# Designing a nanobody against MadC

The target is MadC, the malonyl-S-ACP:biotin-protein carboxyltransferase of Malonomonas rubra. The site spans a helix rich in acidic residues, together with neighbouring strands and loops. Every structure and binding effect described here is computed rather than measured.

Target sequence: AKWTELQDKSFLEATARERAVGIVDEGTFTEFCGPFDKIYSPHLPLMGEAIEYDDGLVAGVGKIGKKPIFVISQEGRFIGGSIGEVSGAKMVKTIQLASDLYEEMVSEKPDLPEEMRPAVVISFETGGVRLHEANAGLLAHAEVMDQIQNCRGRVPIISLIGSRVGCFGGMGFVAAATDVIIMSQFGRLGLTGPEVIEQEMGKDEFDASDRALVYRTTGGKHKYIIGDCNYLAADSIRSFRETTTAVLQKPMEEIETFRRIGSMEKIKEQIELVKLSVSLKPKDSMDVWAHAGNENPESLINMTLDEFLAQAKRLKA

Starting nanobody: EVQLVESGGGVVQPGRSLRLSCAASGFTFSSWYMHWVRQAPGKGLEWIGYIYHSGRTFYNPSLKSLVTISRDDSTNTLYLQMNSLRAEDTAIYYCAKGTPLYEALTKGRSFDYWGKGTLVTVSS

In silico complex, binder last:
Amino acid sequence: AKWTELQDKSFLEATARERAVGIVDEGTFTEFCGPFDKIYSPHLPLMGEAIEYDDGLVAGVGKIGKKPIFVISQEGRFIGGSIGEVSGAKMVKTIQLASDLYEEMVSEKPDLPEEMRPAVVISFETGGVRLHEANAGLLAHAEVMDQIQNCRGRVPIISLIGSRVGCFGGMGFVAAATDVIIMSQFGRLGLTGPEVIEQEMGKDEFDASDRALVYRTTGGKHKYIIGDCNYLAADSIRSFRETTTAVLQKPMEEIETFRRIGSMEKIKEQIELVKLSVSLKPKDSMDVWAHAGNENPESLINMTLDEFLAQAKRLKA
Amino acid sequence: EVQLVESGGGVVQPGRSLRLSCAASGFTFSSWYMHWVRQAPGKGLEWIGYIYHSGRTFYNPSLKSLVTISRDDSTNTLYLQMNSLRAEDTAIYYCAKGTPLYEALTKGRSFDYWGKGTLVTVSS
Repeated sequence: AKWTELQDKSFLEATARERAVGIVDEGTFTEFCGPFDKIYSPHLPLMGEAIEYDDGLVAGVGKIGKKPIFVISQEGRFIGGSIGEVSGAKMVKTIQLASDLYEEMVSEKPDLPEEMRPAVVISFETGGVRLHEANAGLLAHAEVMDQIQNCRGRVPIISLIGSRVGCFGGMGFVAAATDVIIMSQFGRLGLTGPEVIEQEMGKDEFDASDRALVYRTTGGKHKYIIGDCNYLAADSIRSFRETTTAVLQKPMEEIETFRRIGSMEKIKEQIELVKLSVSLKPKDSMDVWAHAGNENPESLINMTLDEFLAQAKRLKA
Repeated sequence: EVQLVESGGGVVQPGRSLRLSCAASGFTFSSWYMHWVRQAPGKGLEWIGYIYHSGRTFYNPSLKSLVTISRDDSTNTLYLQMNSLRAEDTAIYYCAKGTPLYEALTKGRSFDYWGKGTLVTVSS
């Protein structure tokens, strides 16, 4: 399809590939394919055995202006967008390549212009970890978090959430760790993932399908109002592209101020808080949060990450 | 100007090990990723592997167990350690400076500069 027609396409209805191609400048997207025998990059052949096919994840690099943009775009039509071994490895390597490129550019030009700084854009569409590959999927989450930390202060990472499946499970946690979150009104984001809880606690203790724990309030307008995402875009590839472009024109120092989770210690605290809340029955968790000084359970669901962690500290005391 | 000079080649018996060196100059060696490639008589180029400035390595899967790439940034030297050599490892071995990463990822061109090579002959 023509790139210009793609710009008016609903972000919600688009495929992962349409989202990826449409976010970057016309004609600039190069997809990292599997098998990688057609691509002679020294990095891509070594990805090939674990990345024989897209595994529901489109990865590549393009440009917005002079800025190289590494794109990761999940496809919910493929096993609900769940993260397995291949898709996890693909995500990790793509982020790693972005930081590698930054290091190369700075070593050649220590005063690298901001307009040339590489960035990562992740279009989420996932319910979480693929259960039949749960160990590999969970390891991939940890490795992605490591790469996000490696990029901090150097390579901005922008999350896009407007797809049909939304961003749930461990990937909600990953999205929260990126620098900037852009949502549409149709985007759904769970900041704590039931599948992460299930992997940590065991299925008998916590059922990831429990609606009371997962599906209170996830929508983009709501998330924007409460500060859980930084920007609200219309449901079009154009709107997400324009918003992404505007964010990436900002200096890295300013982009860092949008970050919801500032350190790996805060990420670990969020994991511990999720574990604490699961130790209660789903209904009891809402009751506990209401008791902790909130007028109704909906305010607990709407808290920022920092506010949620502060409440968790009081509950543990 | 970029110069890459391979050394350490020669005649070696099957089953033995050999270490090749590549002296680099004309660029900031410590900032660049480097490759080893080889060309057997009458054959095309075969990529052996590369090493990043961080020391992280990646190898051709068919050669992974037989080779080790290392670097010494203090002497601007790239190394290729080869073990359990066989007659089929007879080739001219080249080191190469990697293409800027963006170009490599988008245009499929892996090397900008490479040396004259050093001949390794594995013969009993």

Numbering is sequential along each chain, not by an antibody scheme. Each design mutates the parent sequence, meaning the best binder so far.

## W32Y+T106M

Problem: What does W32Y+T106M, in CDR1 and CDR3, do?

Solution: The modelled interaction gets weaker, so neither mutation is kept. Binder W32 rests against target E104 and E108, whereas Y32 finds no steady contact. Binder T106 only grazes target T30 and V61, while M106 lies against V61, K63 and P68. The pose shifts and binder Y102 loses those same partners, suggesting that methionine competes with it.

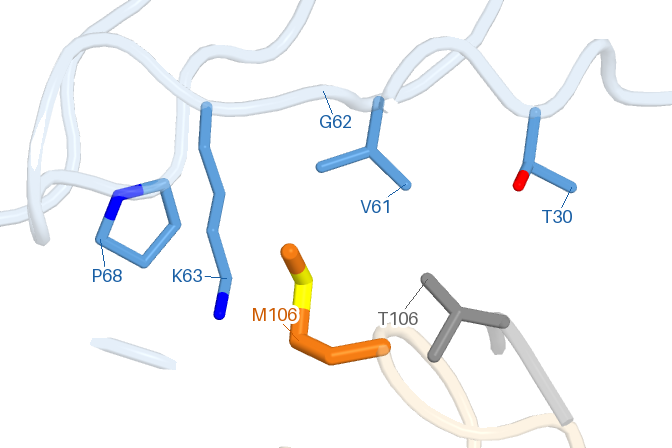
T106M beside target V61, K63 and P68, with the old side chain gray, the new one orange and target residues blue. In every panel, a dashed line is a polar contact in that particular model; the description keeps to bonds found in a majority of the models.

## W32Y+H53K

Problem: How does W32Y fare with H53K in CDR2?

Solution: The predicted interaction is far weaker, and the parent sequence stays. Binder H53 originally brushes target E103, so lysine might seem a natural partner. However, the mutant has no reliable pose to interpret.

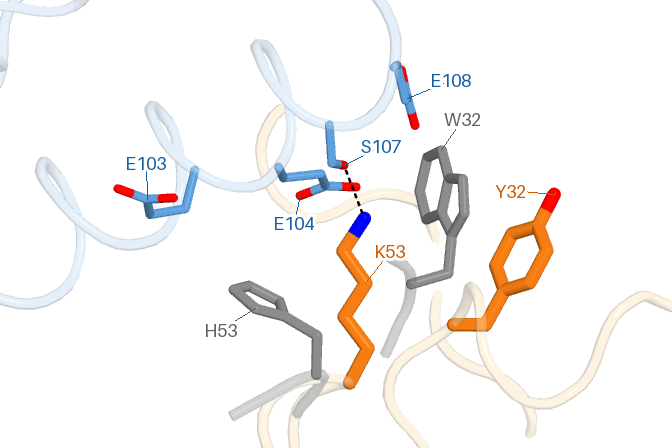
W32Y+H53K with target E103, E104, S107 and E108.

## T28I+W32Y

Problem: What happens with T28I+W32Y, both in CDR1?

Solution: The modelled interaction gets stronger, and this becomes the parent sequence. Binder T28 has no steady contact, but I28 leans on target E108. Binder Y32 retains tryptophan's packing against target E104 and E108 and adds a hydrogen bond to E108, as its hydroxyl allows. The pose shifts, and binder S31, Y33 and R56 gain hydrogen bonds to target S107, D100 and Q96, respectively. The value of W32Y appears to depend on its companion.

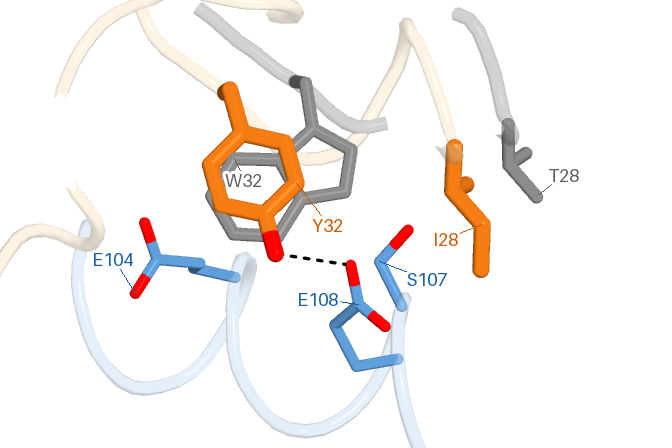
T28I+W32Y with target E104, S107 and E108.

## I28T+G98R

Problem: What if I28T restores threonine while G98R changes CDR3?

Solution: Predicted binding weakens sharply, and both are dropped. In the parent sequence, binder I28 touches target E108 and binder G98 has no steady partner. The mutant cannot be placed confidently, perhaps because arginine crowds the loop.

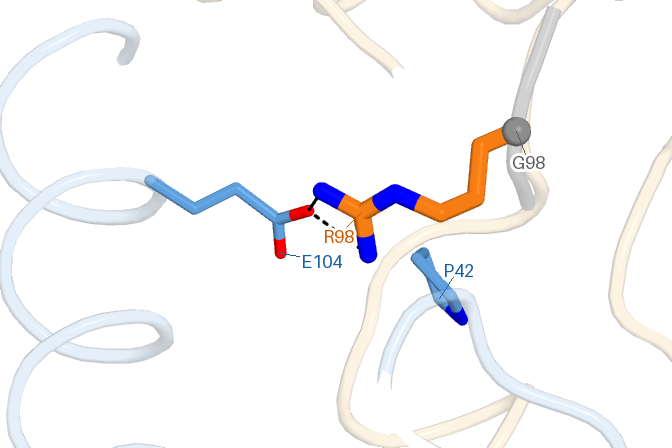
G98R with target P42 and E104.

## I28T+K97R

Problem: How does I28T fare with the charge-preserving K97R in CDR3?

Solution: The computed interaction gets weaker, so the parent sequence stands. Binder residue 28 loses target E108, and binder Y32 loses E104 and E108, although binder P61 gains target E49. Neither side chain at 97 holds a steady contact, so any effect there is probably indirect.

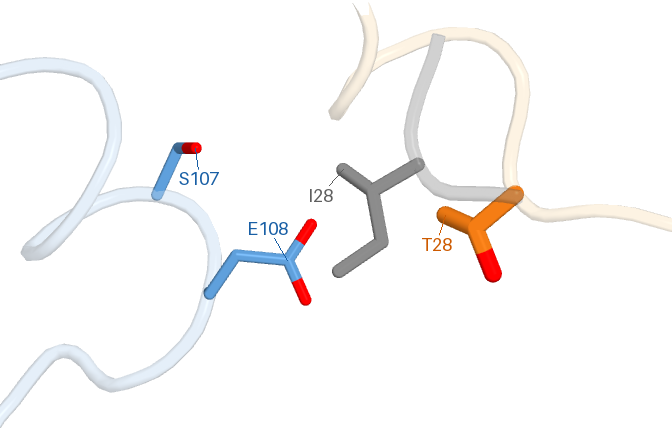
I28T with target S107 and E108.

## I28T+H35G

Problem: What follows from I28T+H35G in CDR1?

Solution: A much weaker modelled interaction follows, and the pair is discarded. Binder H35 has no steady target contact, yet the mutant lacks a dependable pose. Glycine may remove internal support for the loops, though its effect is not isolated.

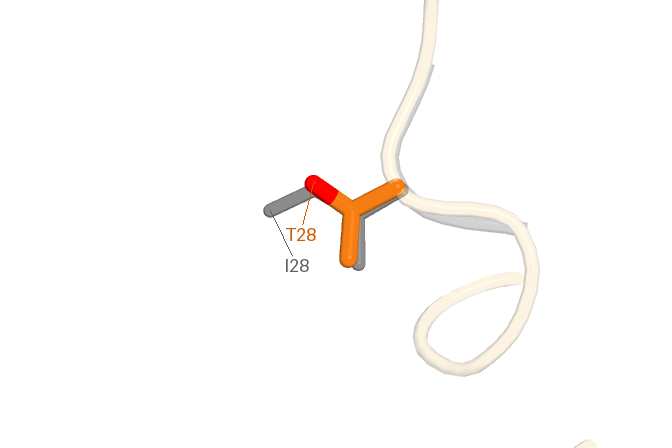
I28T, with no target residue close enough to be drawn.

## I28T+Y33H

Problem: What does I28T+Y33H, also in CDR1, do?

Solution: It weakens the predicted interaction and is not kept. Binder Y33 lies against target L46 and hydrogen-bonds to D100, while the shorter histidine does neither. Binder T28 only skims target S107 and E108. Binder Y52 also loses its bond to the target D100 backbone, and binder F58 leaves target G48 and E49.

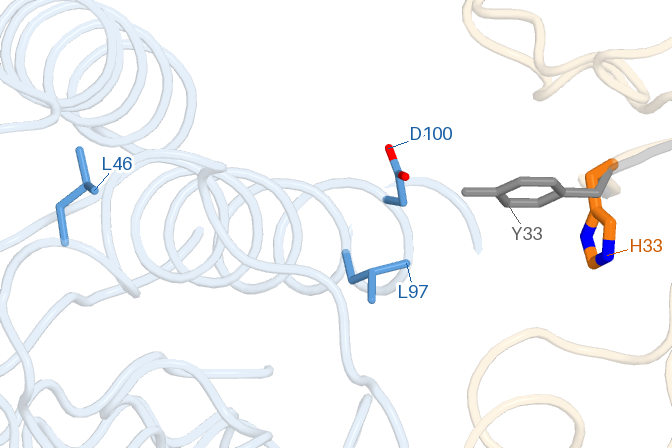
Y33H with target L46, L97 and D100.

## H53Y+P100N

Problem: What about H53Y in CDR2 with P100N in CDR3?

Solution: The modelled interaction gets far weaker, leaving the parent sequence in place. Beforehand, binder H53 rests on target E103 and binder P100 grazes target E104. Afterwards the pose is uncertain. Added bulk or the loss of proline's rigidity could be responsible.

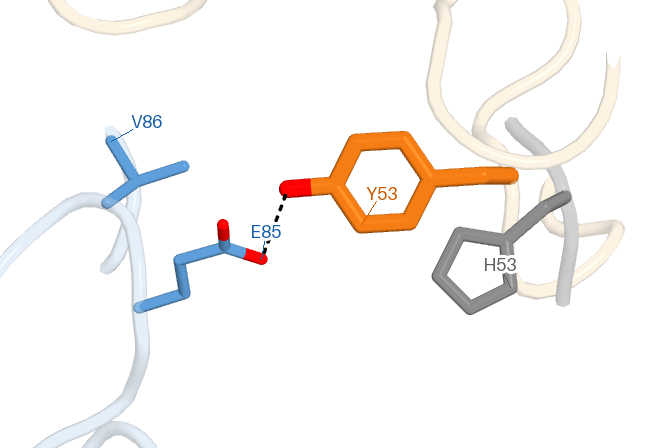
H53Y with target E85 and V86, the old binder laid onto the new pose.

## F27Y+I28T

Problem: How do the CDR1 neighbours F27Y+I28T behave?

Solution: The computed interaction gets stronger, and both enter the parent sequence. The contacts do not explain it. Neither ring at binder position 27 steadily touches the target, T28 merely brushes the target E108 that I28 pressed against, and binder L101 loses target L46.

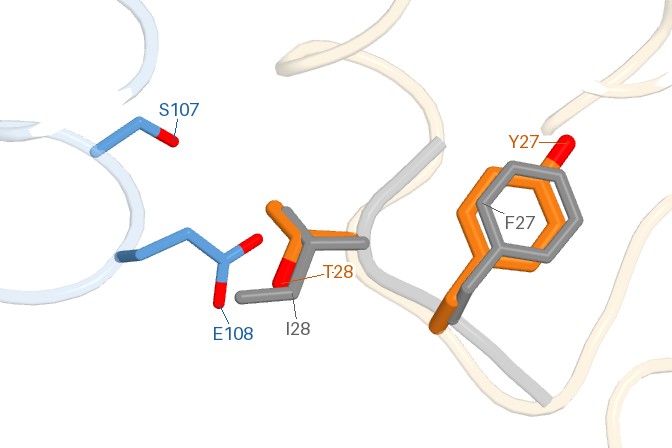
F27Y+I28T with target S107 and E108.

## Y27F+Y32F

Problem: What happens when Y27F+Y32F removes two CDR1 hydroxyls?

Solution: Predicted binding gets weaker, so both tyrosines stay. Binder F32 still touches target E108 but loses the hydrogen bond to it and the packing against E104. Binder Y33 and H53 lose hydrogen bonds to target D100 and E103, respectively. The Y32 hydroxyl probably matters, though it is not tested alone.

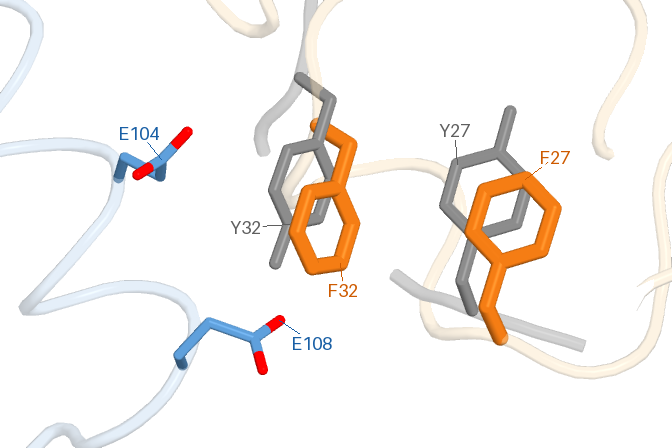
Y27F+Y32F with target E104 and E108.

## Y27F+L105I

Problem: How does Y27F fare with L105I in CDR3?

Solution: The modelled interaction is far weaker, and the design is set aside. Binder L105 sits against target F32 and F70. Isoleucine keeps both and adds target H43 and V61, but binder L101 loses target L97. Binder position 27 still has no steady contact. Isoleucine's branching near the backbone may disturb the loop's fit despite the added contacts.

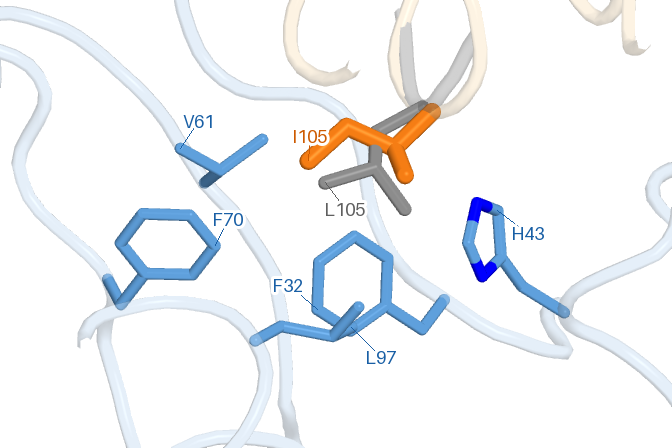
L105I with target F32, H43, V61, F70 and L97.

## Y27F+H53Q+G98S

Problem: What does Y27F+H53Q+G98S, one mutation per CDR, do?

Solution: It greatly weakens the computed interaction, and none is carried forward. Of the original binder residues, only H53 has a steady contact, a hydrogen bond to target E103. Without a trustworthy mutant pose, the cause remains open.

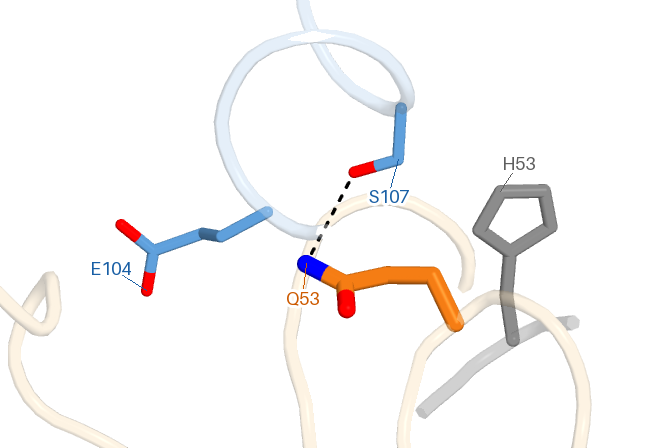
H53Q with target E104 and S107, the old binder laid onto the new pose.

## Y27F+R109K

Problem: What comes of Y27F with R109K in CDR3?

Solution: The modelled interaction is about unchanged, and the parent sequence is retained. Neither position steadily contacts the target before or after, and binder L101 regains target L46 without evident benefit.

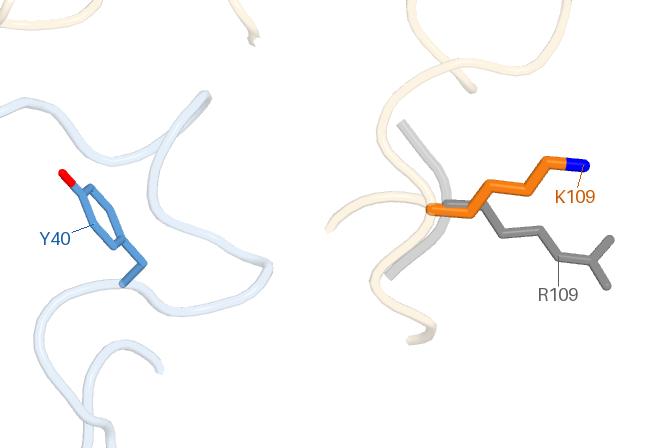
R109K with target Y40.

## T28R+F58E+S110A

Problem: What happens with T28R in CDR1, F58E in CDR2 and S110A in CDR3?

Solution: The predicted interaction gets stronger, giving a new parent sequence. Where binder T28 hardly reaches target E108, R28 lies against it and forms a salt bridge. Binder position 58 trades packing against target E49 for a salt bridge with K93. Binder position 110 gives up a faint contact with target P42. Charge pairing plausibly explains the gain, but no mutation is isolated.

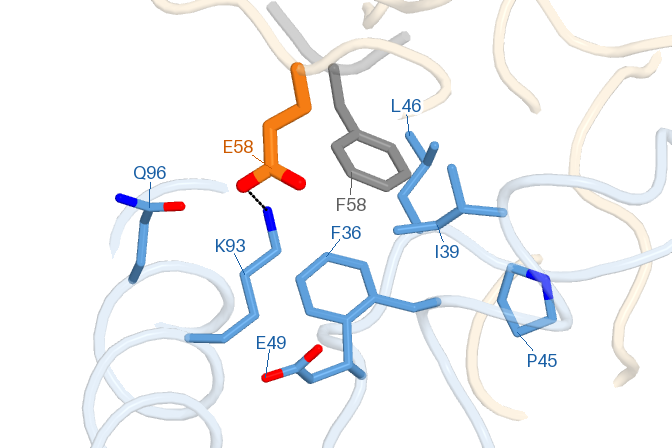
F58E with target residues including L46, E49, K93 and Q96.

## Y27F+A110S

Problem: What if Y27F+A110S restores two starting residues?

Solution: The modelled interaction stays roughly level, and the parent sequence remains. Binder S110 adds a hydrogen bond to the backbone of target P42, while position 27 still lacks a steady partner. The new bond may simply replace one to water.

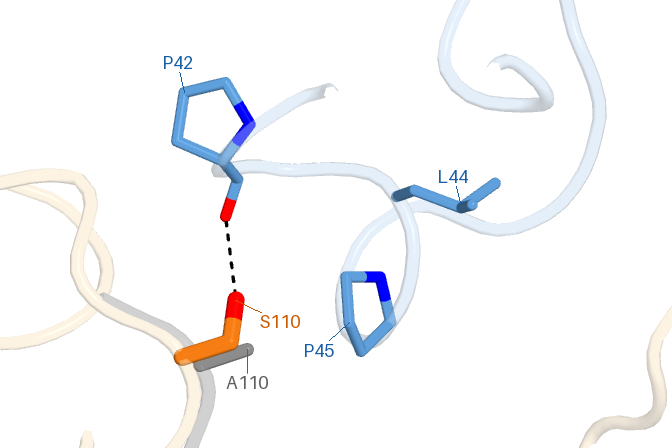
A110S with target P42, L44 and P45.

## The resulting nanobody

The best design is F27Y+T28R+W32Y+F58E+S110A. Its predicted interaction is far stronger than the starting nanobody's, and its interface is confidently modelled.

Final sequence: EVQLVESGGGVVQPGRSLRLSCAASGYRFSSYYMHWVRQAPGKGLEWIGYIYHSGRTEYNPSLKSLVTISRDDSTNTLYLQMNSLRAEDTAIYYCAKGTPLYEALTKGRAFDYWGKGTLVTVSS

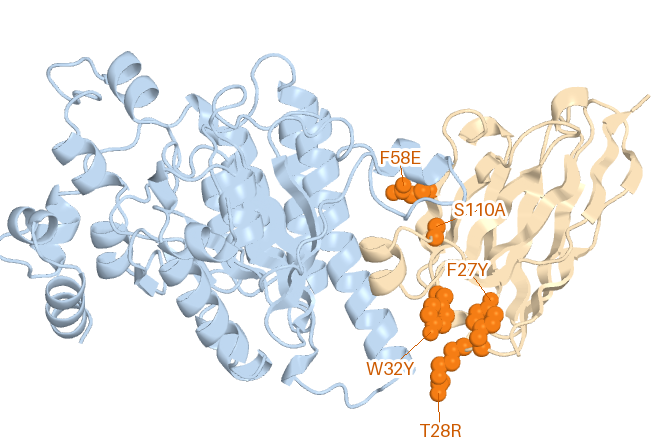
The final complex, with the target pale blue, the binder pale orange and side chains that differ from the start as orange spheres.

Along the target helix, the predictions favor complementary charges and hydrogen-bonding aromatics. Binder R28, R56 and E58 pair with target E108, D100 and K93, respectively. Binder Y32, Y33 and Y52 combine packing with hydrogen bonds to target E108, D100 and E103, and binder S31 bonds to target S107.

Beside these polar contacts, they favor hydrophobic CDR3 side chains. Binder L101 covers target L97 and L101, binder Y102 lies across target V61, K63 and P68, and binder L105 meets target F32, F70 and L97.

The predictions disfavor designs carrying Y32F, Y33H, L105I, T106M or K97R, and those replacing binder H35, H53, G98 or P100. Each of these appears only alongside other mutations, so individual blame is uncertain. Several of these positions hardly touch the target, which suggests preserving the residues that shape the loops as well as those that make contact.